# Substitutions in a minibinder against a YolD-like protein

The binder covers a surface of a YolD-like protein from Bacillaceae that is made up of several strands, a helix and the loops between them. It is a 77-residue minibinder that pairs its third strand with a target strand and lays its helix alongside.

Target sequence: MNKNRVDYHLRDRVLLSTTIEHWDQYVASLRASDTVTIYKQEYIVNKINMVHDSQKIVLKVNIEPLKLK

Starting binder sequence: SNVVFEVTETIDVVYKGKRFRVSITIEVNENGKLKLSIDIEPLDEGVDEEEVFKALEEIGEIIGQKIDKVIRKVFSQ

Co-folded model of the target and the binder:
Amino acid sequence: MNKNRVDYHLRDRVLLSTTIEHWDQYVASLRASDTVTIYKQEYIVNKINMVHDSQKIVLKVNIEPLKLK
Amino acid sequence: SNVVFEVTETIDVVYKGKRFRVSITIEVNENGKLKLSIDIEPLDEGVDEEEVFKALEEIGEIIGQKIDKVIRKVFSQ
Repeated sequence: MNKNRVDYHLRDRVLLSTTIEHWDQYVASLRASDTVTIYKQEYIVNKINMVHDSQKIVLKVNIEPLKLK
Repeated sequence: SNVVFEVTETIDVVYKGKRFRVSITIEVNENGKLKLSIDIEPLDEGVDEEEVFKALEEIGEIIGQKIDKVIRKVFSQ
């Protein structure tokens, strides 16, 4: 059973929660990225925290909107 | 920076009687930086932004499966 998840947090809201099998490659991809685009909007990846509990690992990706000029 | 290549996977899903098109793209540029795009577009009328975000929250397993497929293509060649 794949128990690893990546949650994208925009302030107090979880915009997207995904279950990922290729964990190491996904984490490497996020670390190589400055931004992510979700629903046609670009967000700055603010910080990434790994949270463990007894049954799963959750990667919390804190994002904020990329402001237009 | 120029995009060297990109990989996209697309799937249509149904959530609460409405259809959504989900697209996952990874772009790789010349400097080795990646850009991950997760897009969802309602295919039926009468779907507001809040419903799109609720769909995103609830279909994460399907999105994750497509992200895994895109990542496999990016790194397995």

All structures are computed, and the effect of each substitution is inferred from the modelled interface rather than measured. Each design is compared with the parent sequence, the best one found up to that point.

## Q65W, D68E and I71P

Together, Q65W, D68E and I71P are predicted to impair binding severely. In the parent's helix, Gln65 only grazes target Thr19, Asp68 hydrogen-bonds to the target's Glu21–His22 loop, and Ile71 rests against target Gln25 and Tyr26. The variant yields no reliable complex. Proline may disrupt the helix, but the three effects cannot be separated.

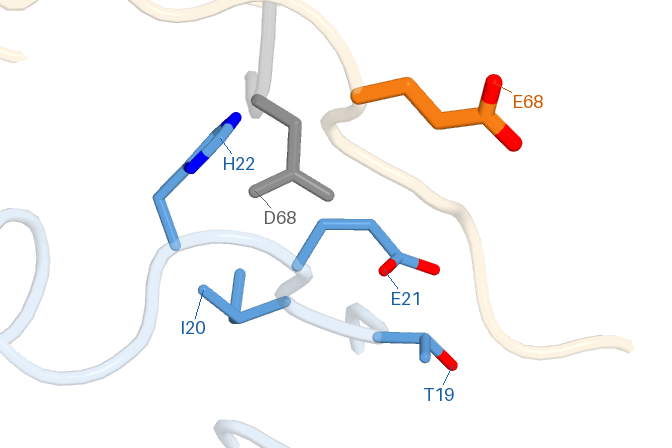
D68E near target Thr19, Ile20, Glu21 and His22, with the old side chain gray, the new one orange and target residues blue. Here and below, any dashes link polar atoms that lie close in one sampled model; some don't hold up in repeat predictions, and the text doesn't count them.

## L34F

L34F is expected to enhance affinity, and this design becomes the parent sequence. On the binder's third strand, Phe34 keeps the leucine's packing against target Ser29 and Ala32 and its hydrogen bonds to Ala32 and Ser33. With the partners unchanged, the larger ring may simply cover the end of the target helix more fully.

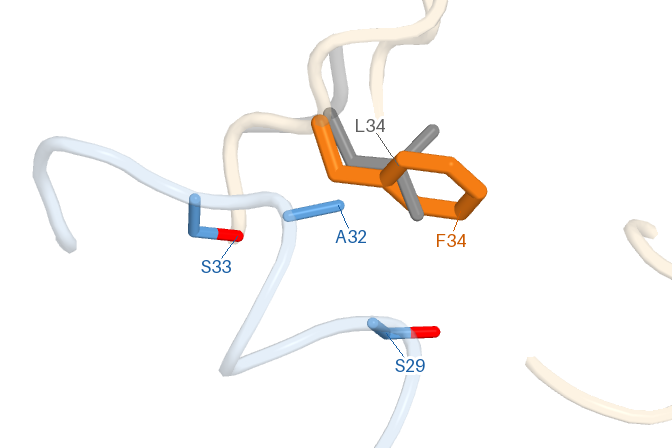
L34F beside target Ser29, Ala32 and Ser33.

## F34G

With F34G, predicted binding is much weaker, and no dependable binding mode emerges. Glycine removes the ring that lay against target Ser29 and Ala32, and its flexibility probably loosens the binder strand as well.

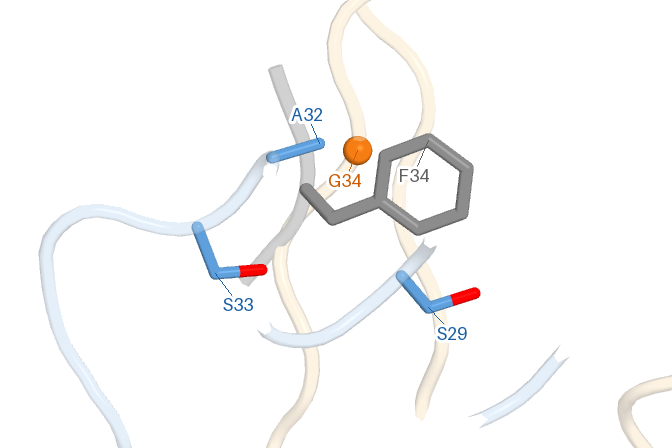
F34G with target Ser29, Ala32 and Ser33.

## F34A and F75H

The predicted effect of F34A with F75H is strongly negative. Binder Ala34 retains the backbone hydrogen bonds but no longer packs against target Ser29 and Ala32, while His75, in the binder helix, still meets target Gln25. Lost bulk at position 34 would agree with the glycine result, although the more polar His75 may contribute.

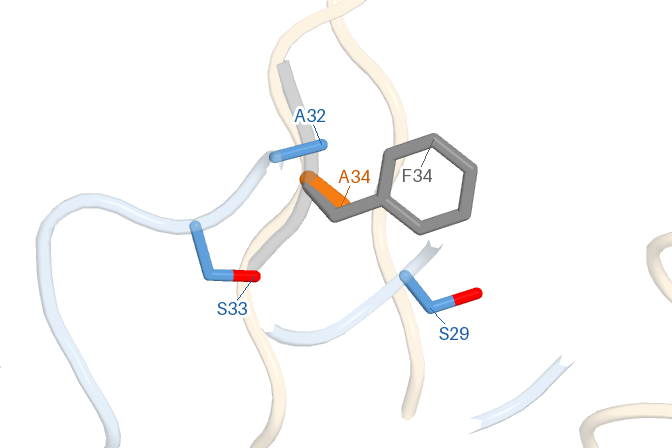
F34A next to target Ser29, Ala32 and Ser33.

## E57Q

E57Q leaves predicted binding essentially unchanged and is not retained. Glu57, in the binder helix, has no consistent target partner in this parent. The glutamine adds a hydrogen bond to the backbone of target Val14, with no evident benefit.

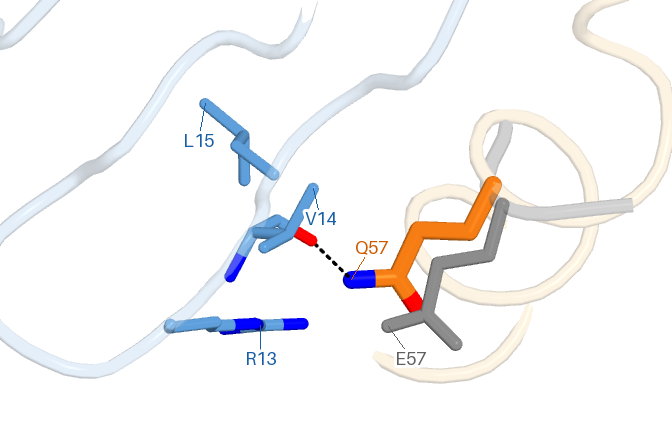
E57Q near target Arg13, Val14 and Leu15.

## D39E and F53Y

D39E and F53Y together are predicted to improve binding, and both are carried forward. On the binder strand, Glu39 remains peripheral, like the aspartate, brushing target Tyr39 and Lys40 and now Thr37. On the helix, Tyr53 keeps the phenylalanine's packing against target Leu15 and Tyr39 but not Arg13. These contacts do not explain the gain, and neither substitution is tested alone.

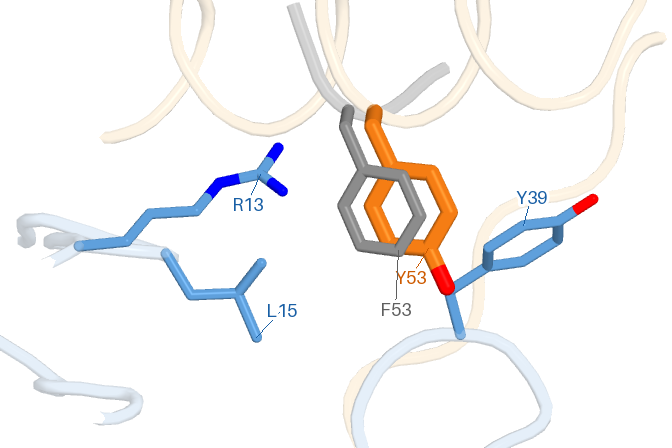
F53Y among target Arg13, Leu15 and Tyr39.

## E57R

E57R has little predicted effect on affinity, so the parent sequence stands. Binder Glu57 now forms a salt bridge with target Arg13, and arginine replaces it with a pairing of like charges. Tolerance of this reversal suggests that the bridge contributes little.

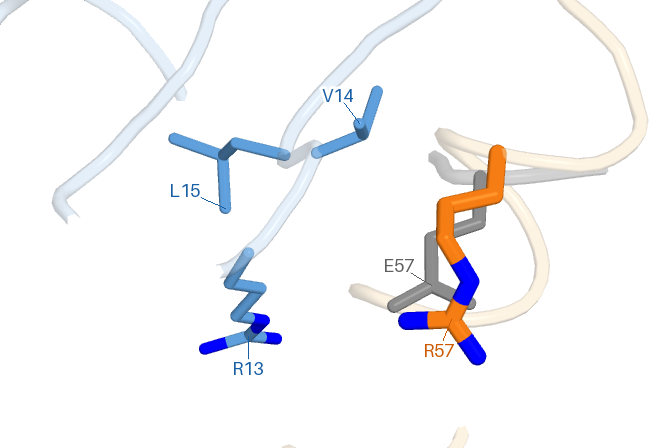
E57R alongside target Arg13, Val14 and Leu15.

## S37D, R72N and F75I

The combination of S37D, R72N and F75I is expected to reduce affinity sharply. Binder Asp37 sits closer against target Thr37 than the serine did, Asn72 stays as marginal to target His22 as the arginine was, and Ile75 preserves the contact with target Gln25. No lost contact accounts for the result, though aspartate is generally poorly suited to strands.

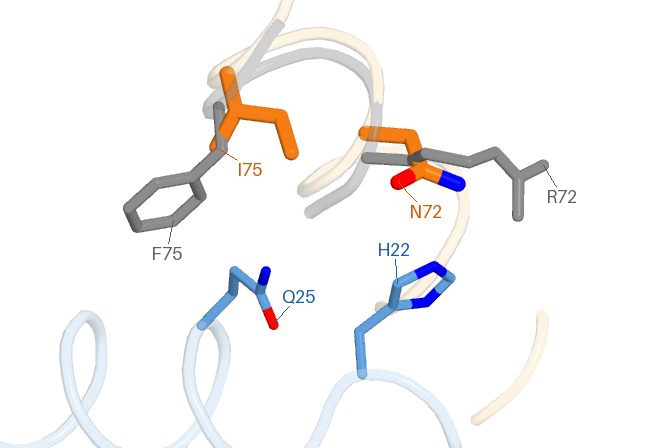
F75I and R72N near target His22 and Gln25.

## S37T and G60V

S37T with G60V is predicted to diminish binding greatly. In the parent, Ser37 lightly touches target Thr37, and Gly60 of the binder helix skims the target strand from Leu16 to Thr19. The variant cannot be placed on the target with confidence. Valine may crowd a spot where glycine allows close approach, but its effect is not isolated.

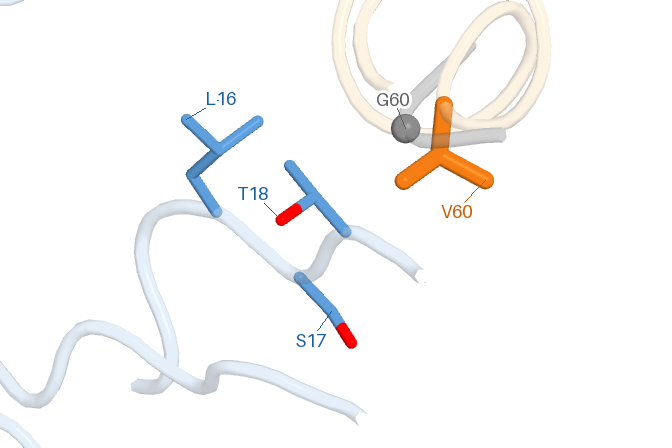
G60V facing target Leu16, Ser17 and Thr18.

## E49L and E57Q

Predicted binding is weaker with E49L and E57Q. In the binder helix, Leu49 still packs against target Tyr39 but cannot make the glutamate's hydrogen bond to it. Gln57 trades the salt bridge with target Arg13 for a hydrogen bond to the Val14 backbone. Since E57Q was neutral in an earlier parent, E49L is the likelier cause.

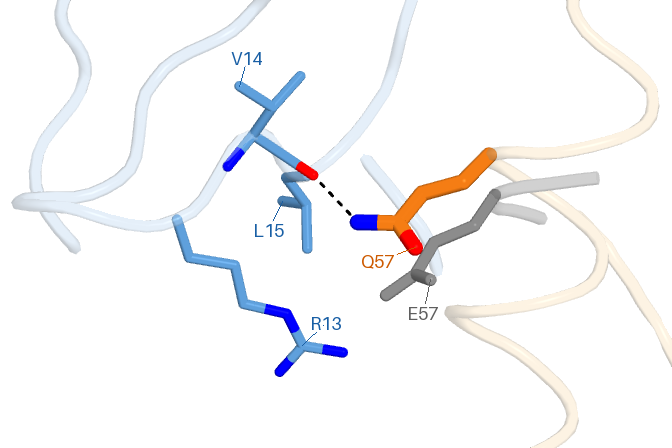
E57Q with target Arg13, Val14 and Leu15.

## I71Q

I71Q is predicted to impair binding. Binder Gln71 keeps the isoleucine's contacts with target Gln25 and Tyr26 and adds hydrogen bonds to Ser29 and the Tyr26 backbone. However, binder Asp68 loses a hydrogen bond to target His22, and binder Ile63 loses contact with target Leu16. The new bonds apparently do not compensate for placing a polar amide in a site that suits a hydrophobic group.

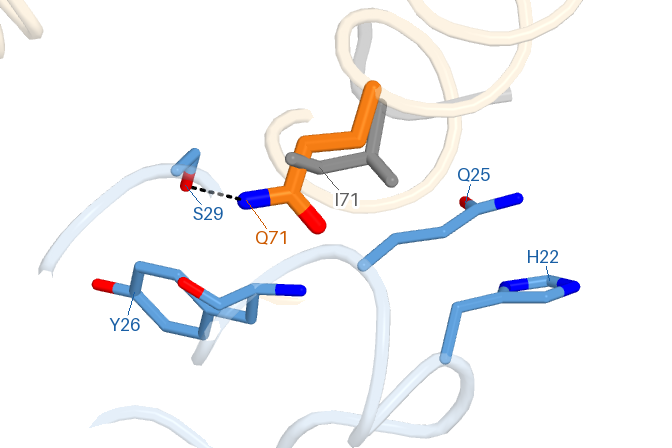
I71Q against target His22, Gln25, Tyr26 and Ser29.

## K33E, F34I and E57L

For K33E, F34I and E57L together, the predicted effect is strongly negative. Binder Glu33 loses the lysine's salt bridge to target Asp34. Binder Ile34 still touches target Ser29 but gives up both packing and backbone pairing with Ala32. Binder Leu57 leaves target Arg13 for Val14 and Leu16. Because position 57 has tolerated other changes, the disturbed start of the binder strand is the more plausible explanation.

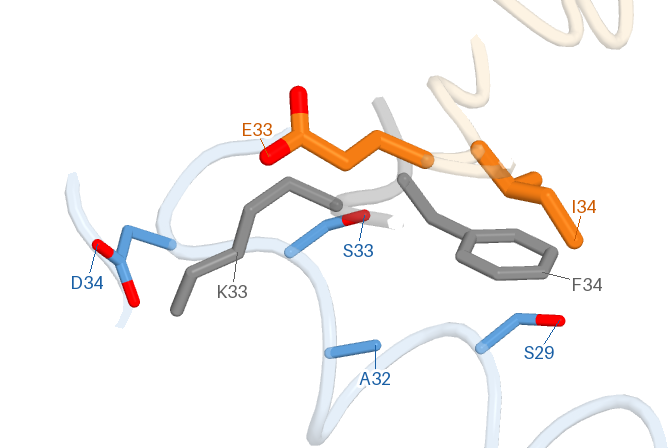
F34I and K33E beside target Ser29, Ala32, Ser33 and Asp34.

## E57Q in the current parent

E57Q alone leaves predicted affinity about the same and is not kept. The salt bridge to target Arg13 gives way to glancing contacts with Arg13, Val14 and Leu15. This result on the same parent supports E49L as the source of the loss in the E49L and E57Q design.

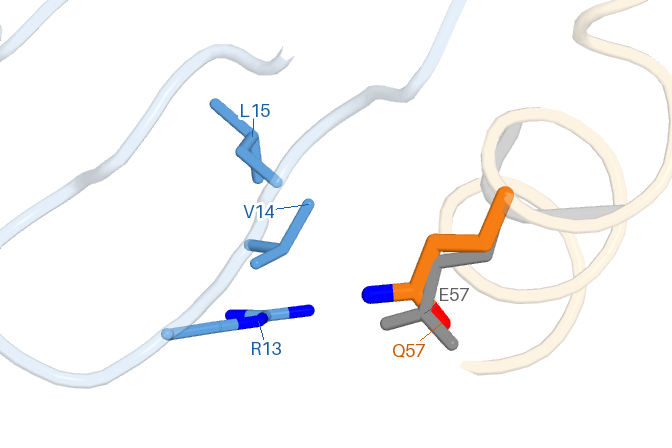
E57Q close to target Arg13, Val14 and Leu15.

## D68T

D68T is expected to reduce affinity. Binder Asp68 packs against target Ile20 and Glu21 and hydrogen-bonds to the Glu21 and His22 backbone and the His22 side chain, whereas threonine merely rests against His22. The binder's Lys33 salt bridge and its Leu36 contact with target Tyr26 also disappear. The carboxylate's hold on this loop seems to outweigh any repulsion from target Glu21.

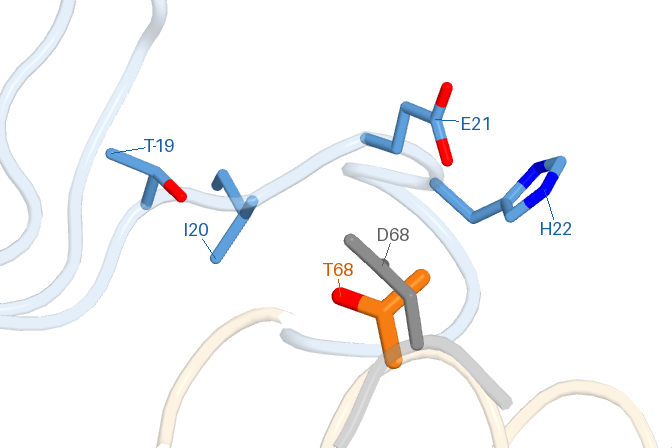
D68T at the target segment Thr19, Ile20, Glu21 and His22.

## L36Y, I38M and E49D

L36Y, I38M and E49D are jointly predicted to boost binding and pass into the parent sequence. Binder Tyr36 keeps the leucine's contact with target Tyr26, exchanges Val36 for Ser29 and Leu30, and hydrogen-bonds to Ser29. Binder Met38 extends the isoleucine's packing on target Leu16 to Tyr8 and Ile38. Both preserve the strand pairing, and binder Asp49 maintains the hydrogen bond to target Tyr39. Fuller packing plausibly explains the gain, though no single substitution can be credited.

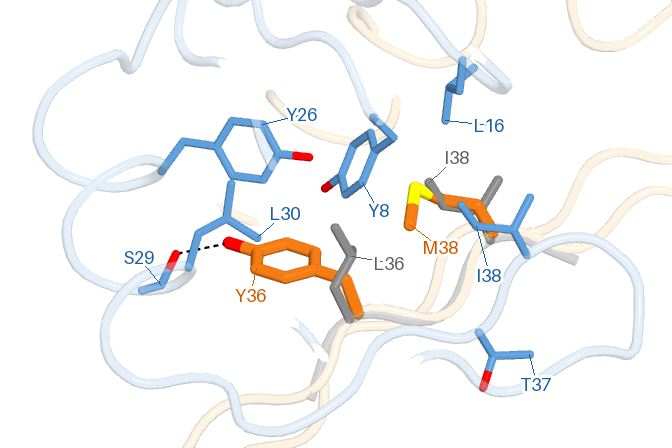
L36Y and I38M among target Tyr8, Leu16, Tyr26, Ser29, Leu30, Thr37 and Ile38.

## I26L

The predicted effect of I26L is positive, and it is retained. Position 26 lies on the binder's second strand, and neither residue makes steady contact with the target. A salt bridge appears elsewhere, between binder Glu50 and target Arg13. A small adjustment within the binder could be responsible, but the contacts offer no direct explanation.

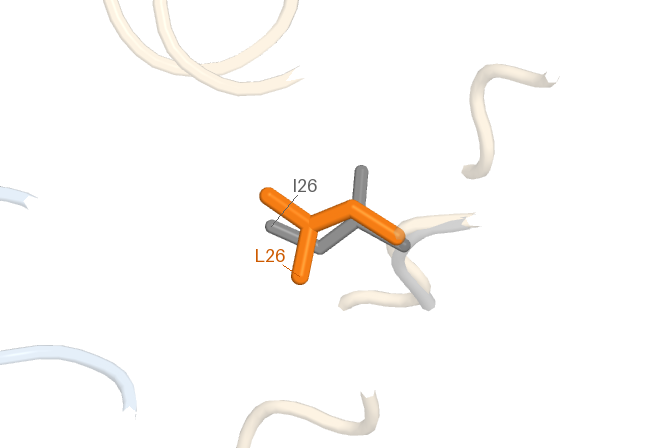
I26L, with no target residue near enough to be drawn.

## The final design

The best design carries I26L, L34F, L36Y, I38M, D39E, E49D and F53Y. Its interface is modelled with confidence, and its predicted binding is much stronger than that of the starting sequence.

Final binder sequence: SNVVFEVTETIDVVYKGKRFRVSITLEVNENGKFKYSMEIEPLDEGVDDEEVYKALEEIGEIIGQKIDKVIRKVFSQ

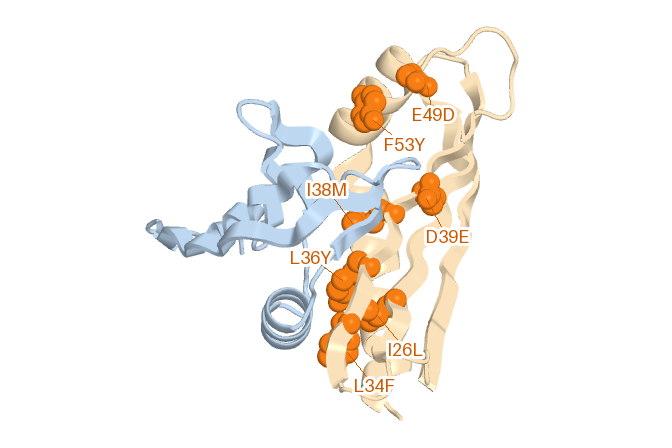
The final complex, with the target pale blue, the binder pale orange and side chains that differ from the start as orange spheres.

## What the target wants from a binder

The predictions favor a binder strand that pairs with target Ala32, Thr37 and Tyr39 and presents large, mainly hydrophobic side chains. Phenylalanine at binder position 34, against target Ser29 and Ala32, has the clearest support. Tyr36 against the target helix and Met38 against target Tyr8, Leu16 and Ile38 are favored as part of a combination. Binder Lys33 complements target Asp34.

On the binder helix, the predictions favor a carboxylate at 49 and an aromatic ring at 53 around target Tyr39, aspartate at 68 for the Glu21–His22 loop, and isoleucine at 71 against target Gln25 and Tyr26. Position 57 tolerates acidic, neutral and basic side chains.

The changes to avoid are glycine at 34, threonine at 68, glutamine at 71 and probably leucine at 49. Alanine or isoleucine at 34, charge reversal at 33, valine at 60, proline at 71 and replacements of Ser37 or Phe75 are also suspect, although each appears only alongside other substitutions.